User: Which surface of the target does this binder cover? The target is a MADS-box domain-containing protein from flowering plants (Mesangiospermae), and the design is a 93-residue minibinder.

Target sequence: MGRGKVQLKRIENKINRQVTFSKRRGGLLKKAHEISVLCDAEVALIVFSNKGKLFEFSTDSWYPILSF

Starting binder: NRVTFILIPAGYDKELEKEKLKEIRETLREIKKALGKNAFVIFVDDGGDDEDSKKSSRRIIKIIKEEGVKLLGIIKFDKNDDPIVFLDLELLN

The two are predicted to dock like this:
Amino acid sequence: MGRGKVQLKRIENKINRQVTFSKRRGGLLKKAHEISVLCDAEVALIVFSNKGKLFEFSTDSWYPILSF
Amino acid sequence: NRVTFILIPAGYDKELEKEKLKEIRETLREIKKALGKNAFVIFVDDGGDDEDSKKSSRRIIKIIKEEGVKLLGIIKFDKNDDPIVFLDLELLN
């Protein structure tokens, strides 16, 4: 029962319902922020599940372009 | 501006692998179209050590390269589920 896309603002501060990496997720999000600083880059997380693509986190500049 | 996409694939699933790879390829095409040379990807390789999972990971890396998105690095997990990050920093200069 998928909804296709998930609203980004609700995901940025919440655990995604489709993520299968619950234990690993916190460490990965922390690394995403570290990579953003290290590389002076905007970062987006894209999760693929059995039901499709989920967009979990991004800097604000990519939200309108990558809204799936 | 550089934009790094961290791709987190679903695990290997014999029934759904083809559809997973197709959606990954389509997503990479969208990223390349939007960002051109500023598009970077980090691949999260959290699959098992079994041959099917390794084969799936190799196929995803091949697709990233075929679609012309720069593979900045790979993230793996240690025994404690802590991420280990491998970056090719030469791509940033």
């Amino acid at each position: 029962m998928g909804r296709g896309k998930v609203q980004l603002k609700r995901i940025e501060n919440k655990i995604n319902r489709q993520v299968t990496f619950s234990k690993r997720r916190g460490g990965l999000l922390k690394k995403a922020h570290e990579i953003s600083v290290l590389c002076d880059a905007e970062v987006a997380l894209i999760v693929f599940s059995n039901k499709g693509k989920l967009f979990e986190f991004s800097t604000d500049s990519w939200y309108p372009i990558l809204s799936f | 501006n550089r934009v790094t996409f961290i791709l987190i694939p679903a695990g290997y699933d014999k029934e759904l692998e083809k559809e997973k790879l197709k959606e990954i390829r389509e997503t990479l095409r969208e990223i390349k179209k939007a960002l051109g040379k500023n598009a970077f990807v980090i691949f999260v390789d959290d699959g098992g050590d079994d041959e099917d999972s390794k084969k799936s990971s190799r196929r995803i890396i091949k697709i990233i390269k075929e679609e012309g998105v720069k593979l900045l690095g790979i993230i793996k997990f240690d025994k404690n589920d802590d991420p280990i990050v491998f970056l090719d920093l030469e791509l940033l200069n």

Expert: It covers the edge of a β-sheet and the face of a neighbouring helix. The binder's first strand pairs, through backbone hydrogen bonds, with the target strand running from E42 to F48. Its other strands lie against the target helix from K23 to C39, while its own helix meets target F48 and K53. All structures and shifts in binding described here are computed, and none has been checked by experiment.

User: What happens in the first round, with T4->Y and F77->E?

Expert: Binder T4, in the first strand, makes backbone hydrogen bonds with target E42 and A44, and F77, in the third strand, rests against target R24. The pair is predicted to be damaging, so the starting design remains the parent sequence, the one that new changes are made on and compared with. The variant cannot be placed reliably on the target, which leaves no contacts to explain the result.

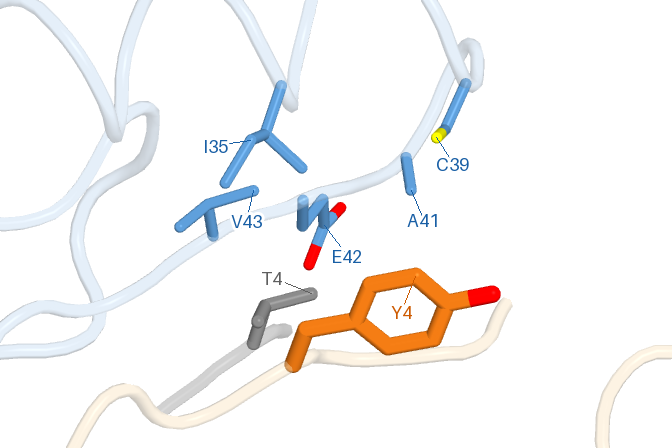
The T4->Y change near target I35, C39 and A41, with the old side chain gray, the new one orange and target residues blue. Only one of the repeated predictions is pictured each time, with dashes for its possible hydrogen bonds; the text goes by what most predictions agree on, which may be fewer bonds.

User: How about I6->F with P83->N?

Expert: Binder I6, in the first strand, sits among target A32, V43 and L45, while P83, in the fourth, lies against target G27 and K31. Predicted affinity decreases, and both changes are dropped. No dependable bound structure emerges. A phenyl ring might crowd the space that isoleucine fills, but that cannot be separated from the loss of proline.

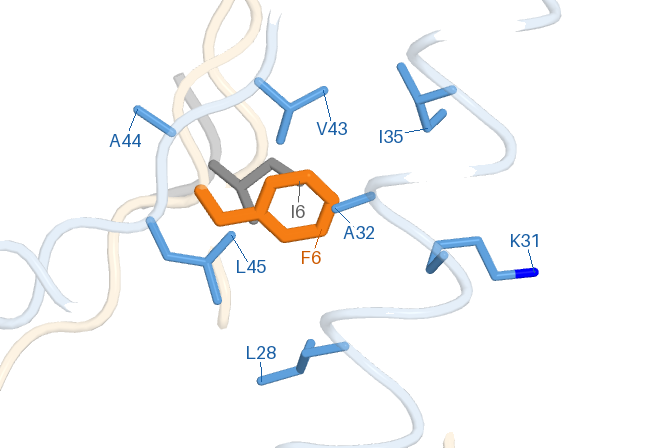
The I6->F change among target A32, V43 and L45.

User: What does T4->I do?

Expert: The binder's threonine engages target E42 and A44 only through its backbone. With isoleucine, computed binding goes up sharply, and this variant becomes the parent sequence. I4 keeps the strand pairing and adds side-chain contact with target C39 and A41, while binder V85 reaches target I35. Both residues are β-branched and suit a strand, so the gain probably comes from replacing a hydroxyl with enough hydrocarbon to cover this nonpolar patch.

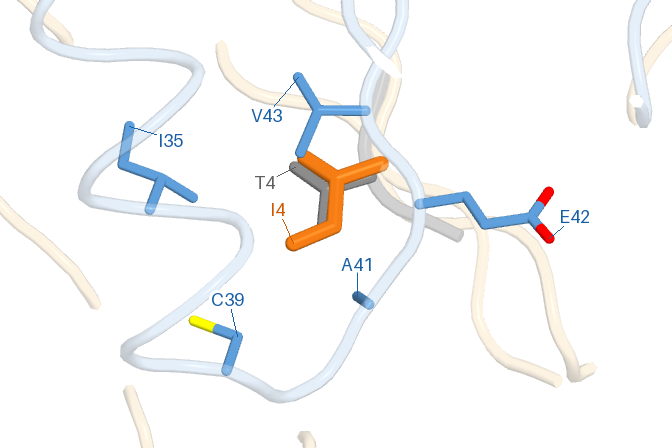
The T4->I change beside target C39, A41 and V43.

User: And F77->Q?

Expert: In the parent sequence, the binder's ring lies against target R24 and L28. The glutamine variant ranks lower, so F77 stays. Q77 still meets R24 but not L28, and binder D46 and D81 lose their hydrogen bond and salt bridge, respectively, to R24. The ring likely covers the leucine while holding the arginine's long side chain near its polar partners.

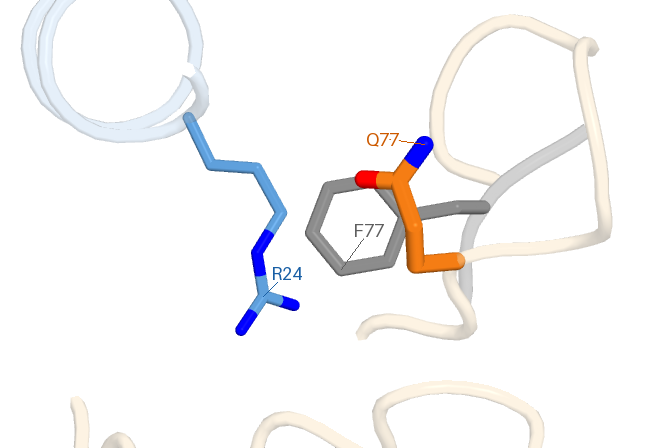
The F77->Q change at target R24, with the old binder laid onto the new pose.

User: What comes of combining I8->M and F77->N?

Expert: Binder I8, in the first strand, contacts target L28, L45 and V47, and F77 covers target R24 and L28. Predicted affinity decreases steeply, and neither change is kept. The binder shifts on the target: M8 trades L45 for R24, N77 finds no lasting partner, and binder I75 comes away from L28. Losing the ring is a plausible cause, given the glutamine result, though methionine may contribute.

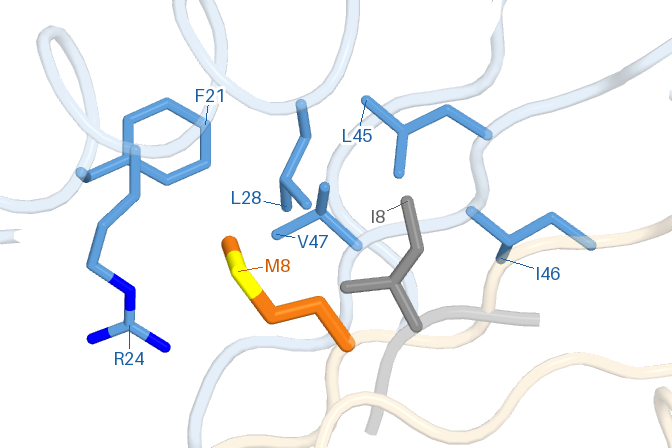
The I8->M change near target R24, L28, L45 and V47.

User: How does R2->E with F77->K fare?

Expert: Binder R2, in the opening loop, touches target A41 and hydrogen-bonds to the backbones of C39 and E42; F77 sits on target R24 and L28. This pair is predicted to be severely damaging and is discarded. There is no trustworthy bound arrangement to inspect. Charge repulsion is conceivable at either site, with glutamate near target D40 and lysine near target R24.

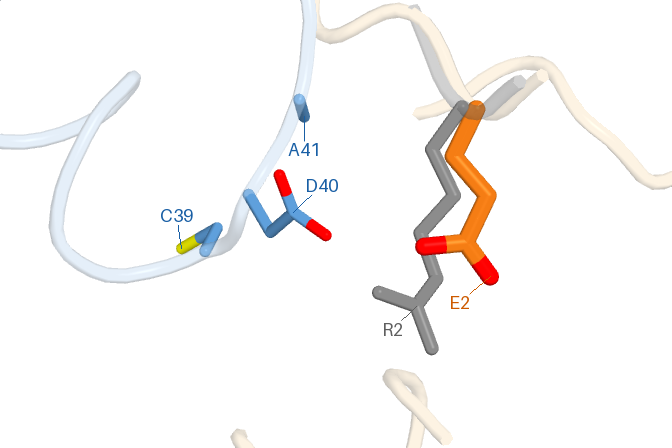
The R2->E change near target C39, D40 and A41, with the variant laid onto the earlier design's pose.

User: What about N1->S?

Expert: The binder's first residue only grazes target E42. Serine is predicted to be tolerated, with no gain, so the parent sequence stands. S1 has no persistent target contact, and binder V85 slips off target I35. This chain end probably contributes little.

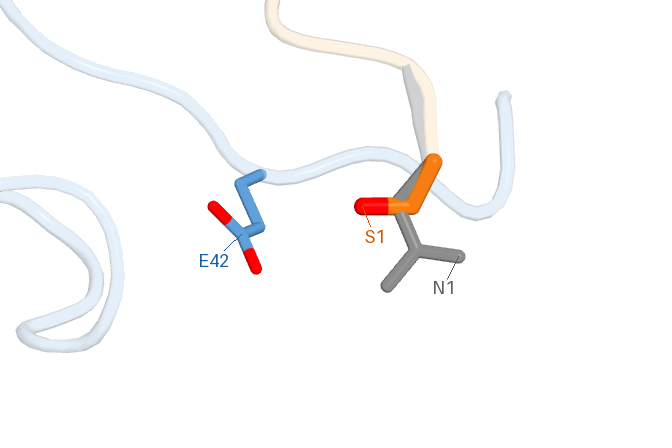
The N1->S change beside target E42.

User: And V85->S?

Expert: Binder V85, in the fourth strand, leans on target K31 and I35. Computed binding stays about level, and valine is retained. Serine just brushes K31 and no longer reaches I35, suggesting that this bit of nonpolar contact is dispensable.

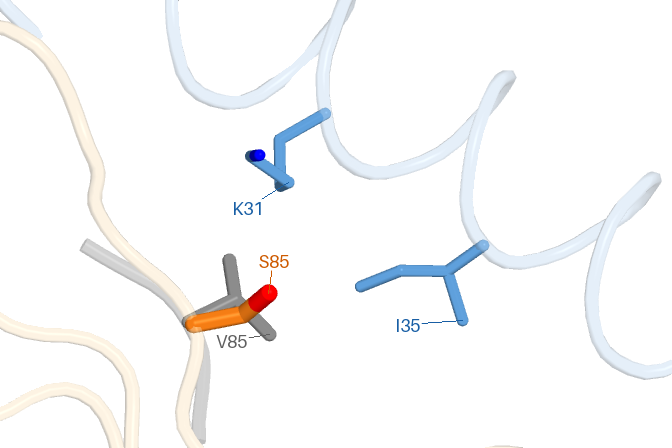
The V85->S change next to target K31 and I35.

User: What is the result of F5->W with L92->F?

Expert: Binder F5, in the first strand, contacts target A44, I46, F55 and W62, and L92, in the tail, meets target C39. The variant ranks lower and is set aside. W5 exchanges W62 for L66, while F92 still touches C39. Either larger side chain may fit less comfortably, but such similar contacts do not explain the drop.

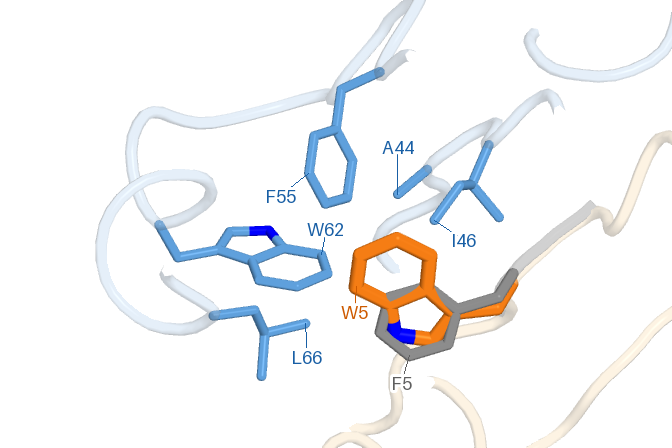
The F5->W change among target A44, I46, F55, W62 and L66.

User: How does a round with I24->F and L92->K go?

Expert: I24, on the binder's helix, rests on target F48, and binder L92 on target C39. Computed binding goes down, leaving the parent sequence unchanged. F24 keeps its partner, but K92 makes no stable contact. Binder F5 also loses target I46, and binder A10 loses target S49, although binder E30 gains a salt bridge to target K53. Uncovering C39 or disturbing the neighbouring packing with a bulkier ring could each be responsible.

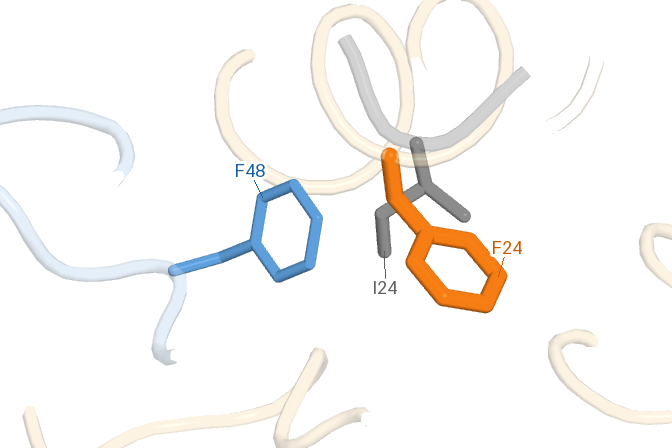
The I24->F change against target F48.

User: What does R2->N do?

Expert: The binder's arginine contacts target A41 and bonds to the backbones of C39 and E42. Predicted affinity is essentially unchanged, and R2 stays. Asparagine keeps only the backbone pairing with E42, and binder D46 and V85 lose their links to target R24 and I35. The arginine side chain thus seems unnecessary, though this does not show that glutamate is harmless here.

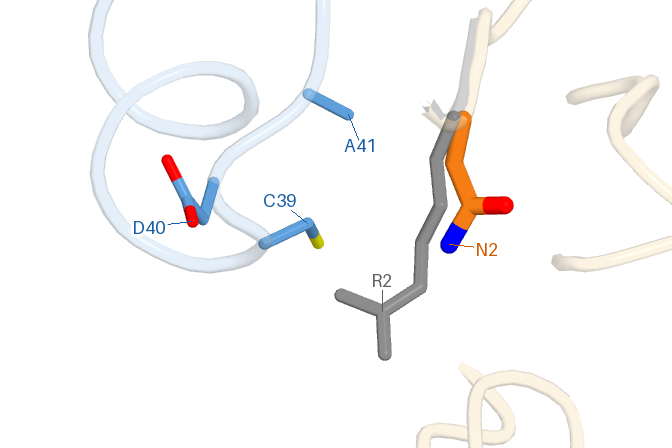
The R2->N change near target C39, D40 and A41.

User: And I4->T together with L87->Y?

Expert: Binder I4 covers target C39 and A41, while L87, in the fourth strand, lightly touches target L38 and C39. This variant ranks far lower and is not carried forward. T4 keeps just the backbone bonds, Y87 settles against L38, and binder L92 loses C39. Since T4->I alone gives a large predicted gain, reversing it probably explains much of the loss; the tyrosine's own effect is unknown.

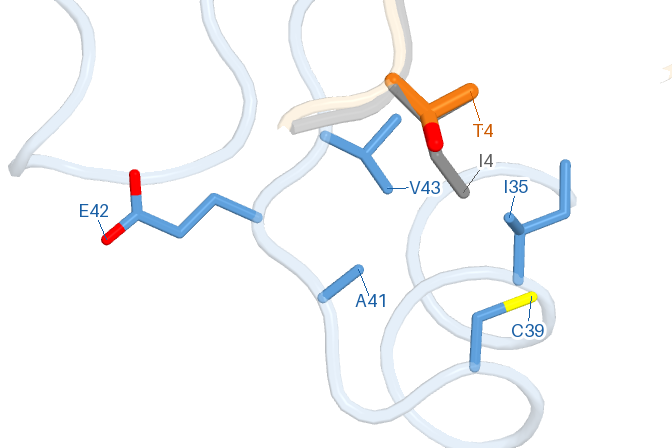
The I4->T change beside target C39, A41 and V43.

User: How about I8->L?

Expert: Binder I8 nestles against target L28, L45 and V47. Leucine ranks about equally, so the parent sequence holds. L8 keeps L28, V47 and its backbone bonds but loses L45, and binder A10 loses its backbone bond to target F48. A nonpolar side chain of the same size apparently does much the same job.

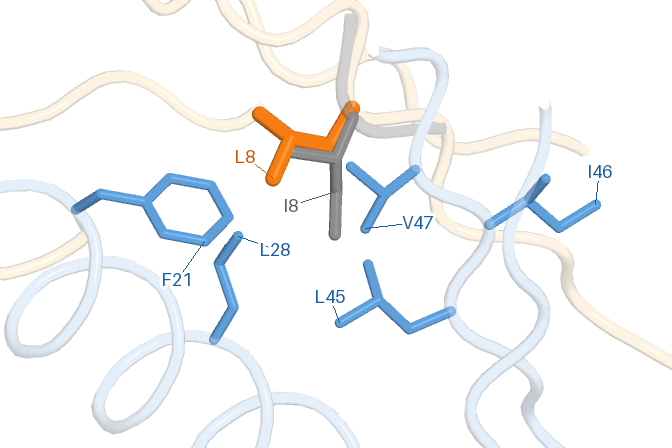
The I8->L change among target L28, L45 and V47.

User: What happens with D46->E?

Expert: Binder D46, in a loop, hydrogen-bonds through its backbone to target R24. The change is predicted to be neutral and is not adopted. E46 makes the same bond, which presumably depends little on side-chain length, and the negative charge is conserved.

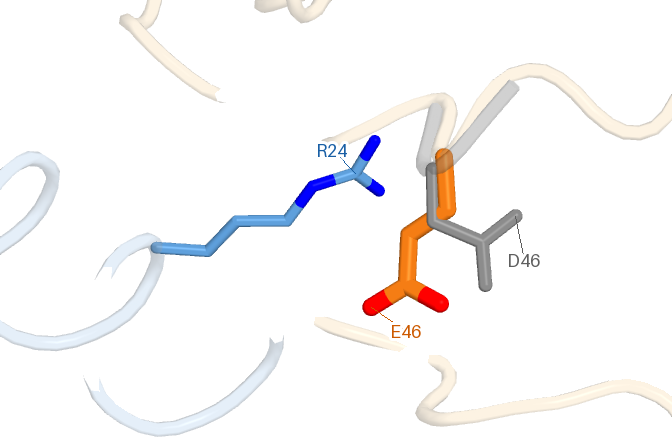
The D46->E change next to target R24.

User: What about I8->W with L16->K?

Expert: Binder I8 contacts target L28, L45 and V47, and L16, on the binder's helix, touches target N50. The pair is predicted to be advantageous, and both changes enter the parent sequence. W8 keeps the isoleucine's partners and extends to target F21, R24 and R25, whereas K16 only skims N50. Binder A10 moves from target S49 to F21, and binder D46 forms a salt bridge with R24. The broad indole plausibly fills the space between the target's helix and strand, lying along the hydrocarbon parts of the arginines. Neither change appears alone, however, so the credit belongs to the pair.

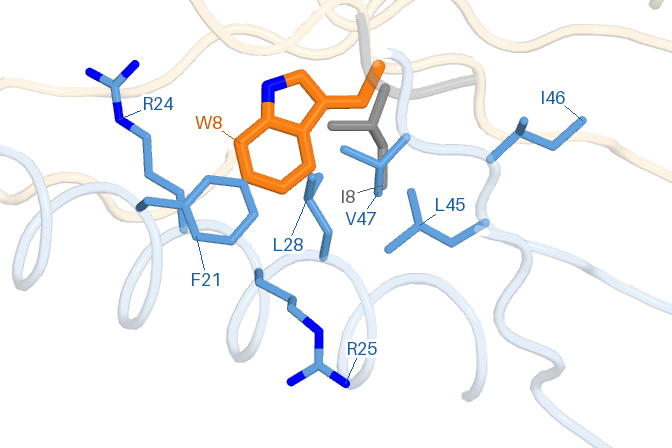
The I8->W change among target F21, R24, R25, L28, L45 and V47.

User: And P83->L?

Expert: Binder P83 lies over target G27 and K31. Computed binding hardly moves, so proline remains. Leucine keeps those contacts and also reaches target L28, which may add little because binder W8, V44, I75 and F77 already surround it.

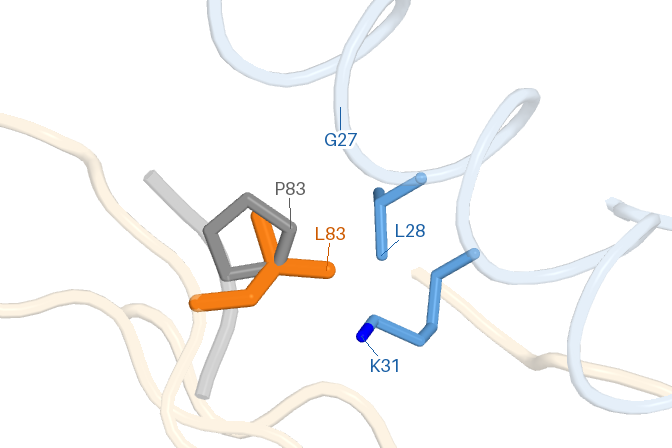
The P83->L change against target G27, L28 and K31.

User: What does K20->E do?

Expert: K20, on the binder's helix, lies against target F48. The charge reversal is predicted to be tolerated but brings no improvement, and lysine is kept. E20 has no consistent target contact; binder E23 loses target K53, while binder G11 gains a backbone bond to F48. These shifts may offset one another, or the position may simply matter little.

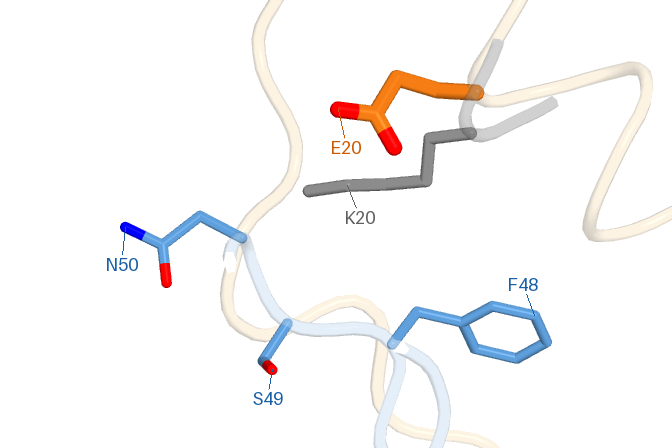
The K20->E change near target F48, S49 and N50.

User: Which design ranks highest overall?

Expert: The one carrying T4->I, I8->W and L16->K. It ranks far higher than the start, and its interface is modelled with confidence.

Its sequence: NRVIFILWPAGYDKEKEKEKLKEIRETLREIKKALGKNAFVIFVDDGGDDEDSKKSSRRIIKIIKEEGVKLLGIIKFDKNDDPIVFLDLELLN

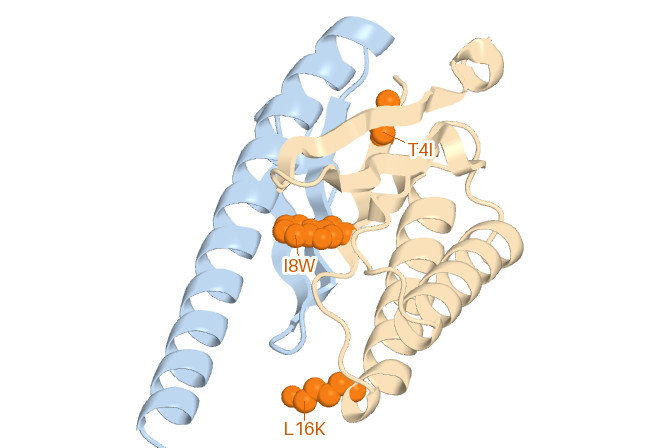
The whole final complex, with the target pale blue, the binder pale orange and side chains that differ from the start as orange spheres.

User: So what does this target want from a binder?

Expert: The predictions favor a strand that pairs with target E42 through F48 and presents nonpolar side chains toward the target's helix. The clearest preferences are isoleucine over threonine at binder position 4, covering target C39 and A41, and phenylalanine at position 77, against target R24 and L28. Position 8 accepts isoleucine or leucine, and tryptophan ranks higher when accompanied by K16. Binder F5 and I6 also sit in the heart of the modelled interface, whereas positions 1, 2, 20, 46, 83 and 85 each tolerate the single change tried there.

The predictions argue against polar or charged residues at position 77. They also give no support to adding bulk indiscriminately: variants with Y4, W5, F6 or F24 all rank lower, as do those replacing L92, although each carries a second change. The favored designs preserve the strand pairing while extending nonpolar contact to parts of the target that are not yet well covered.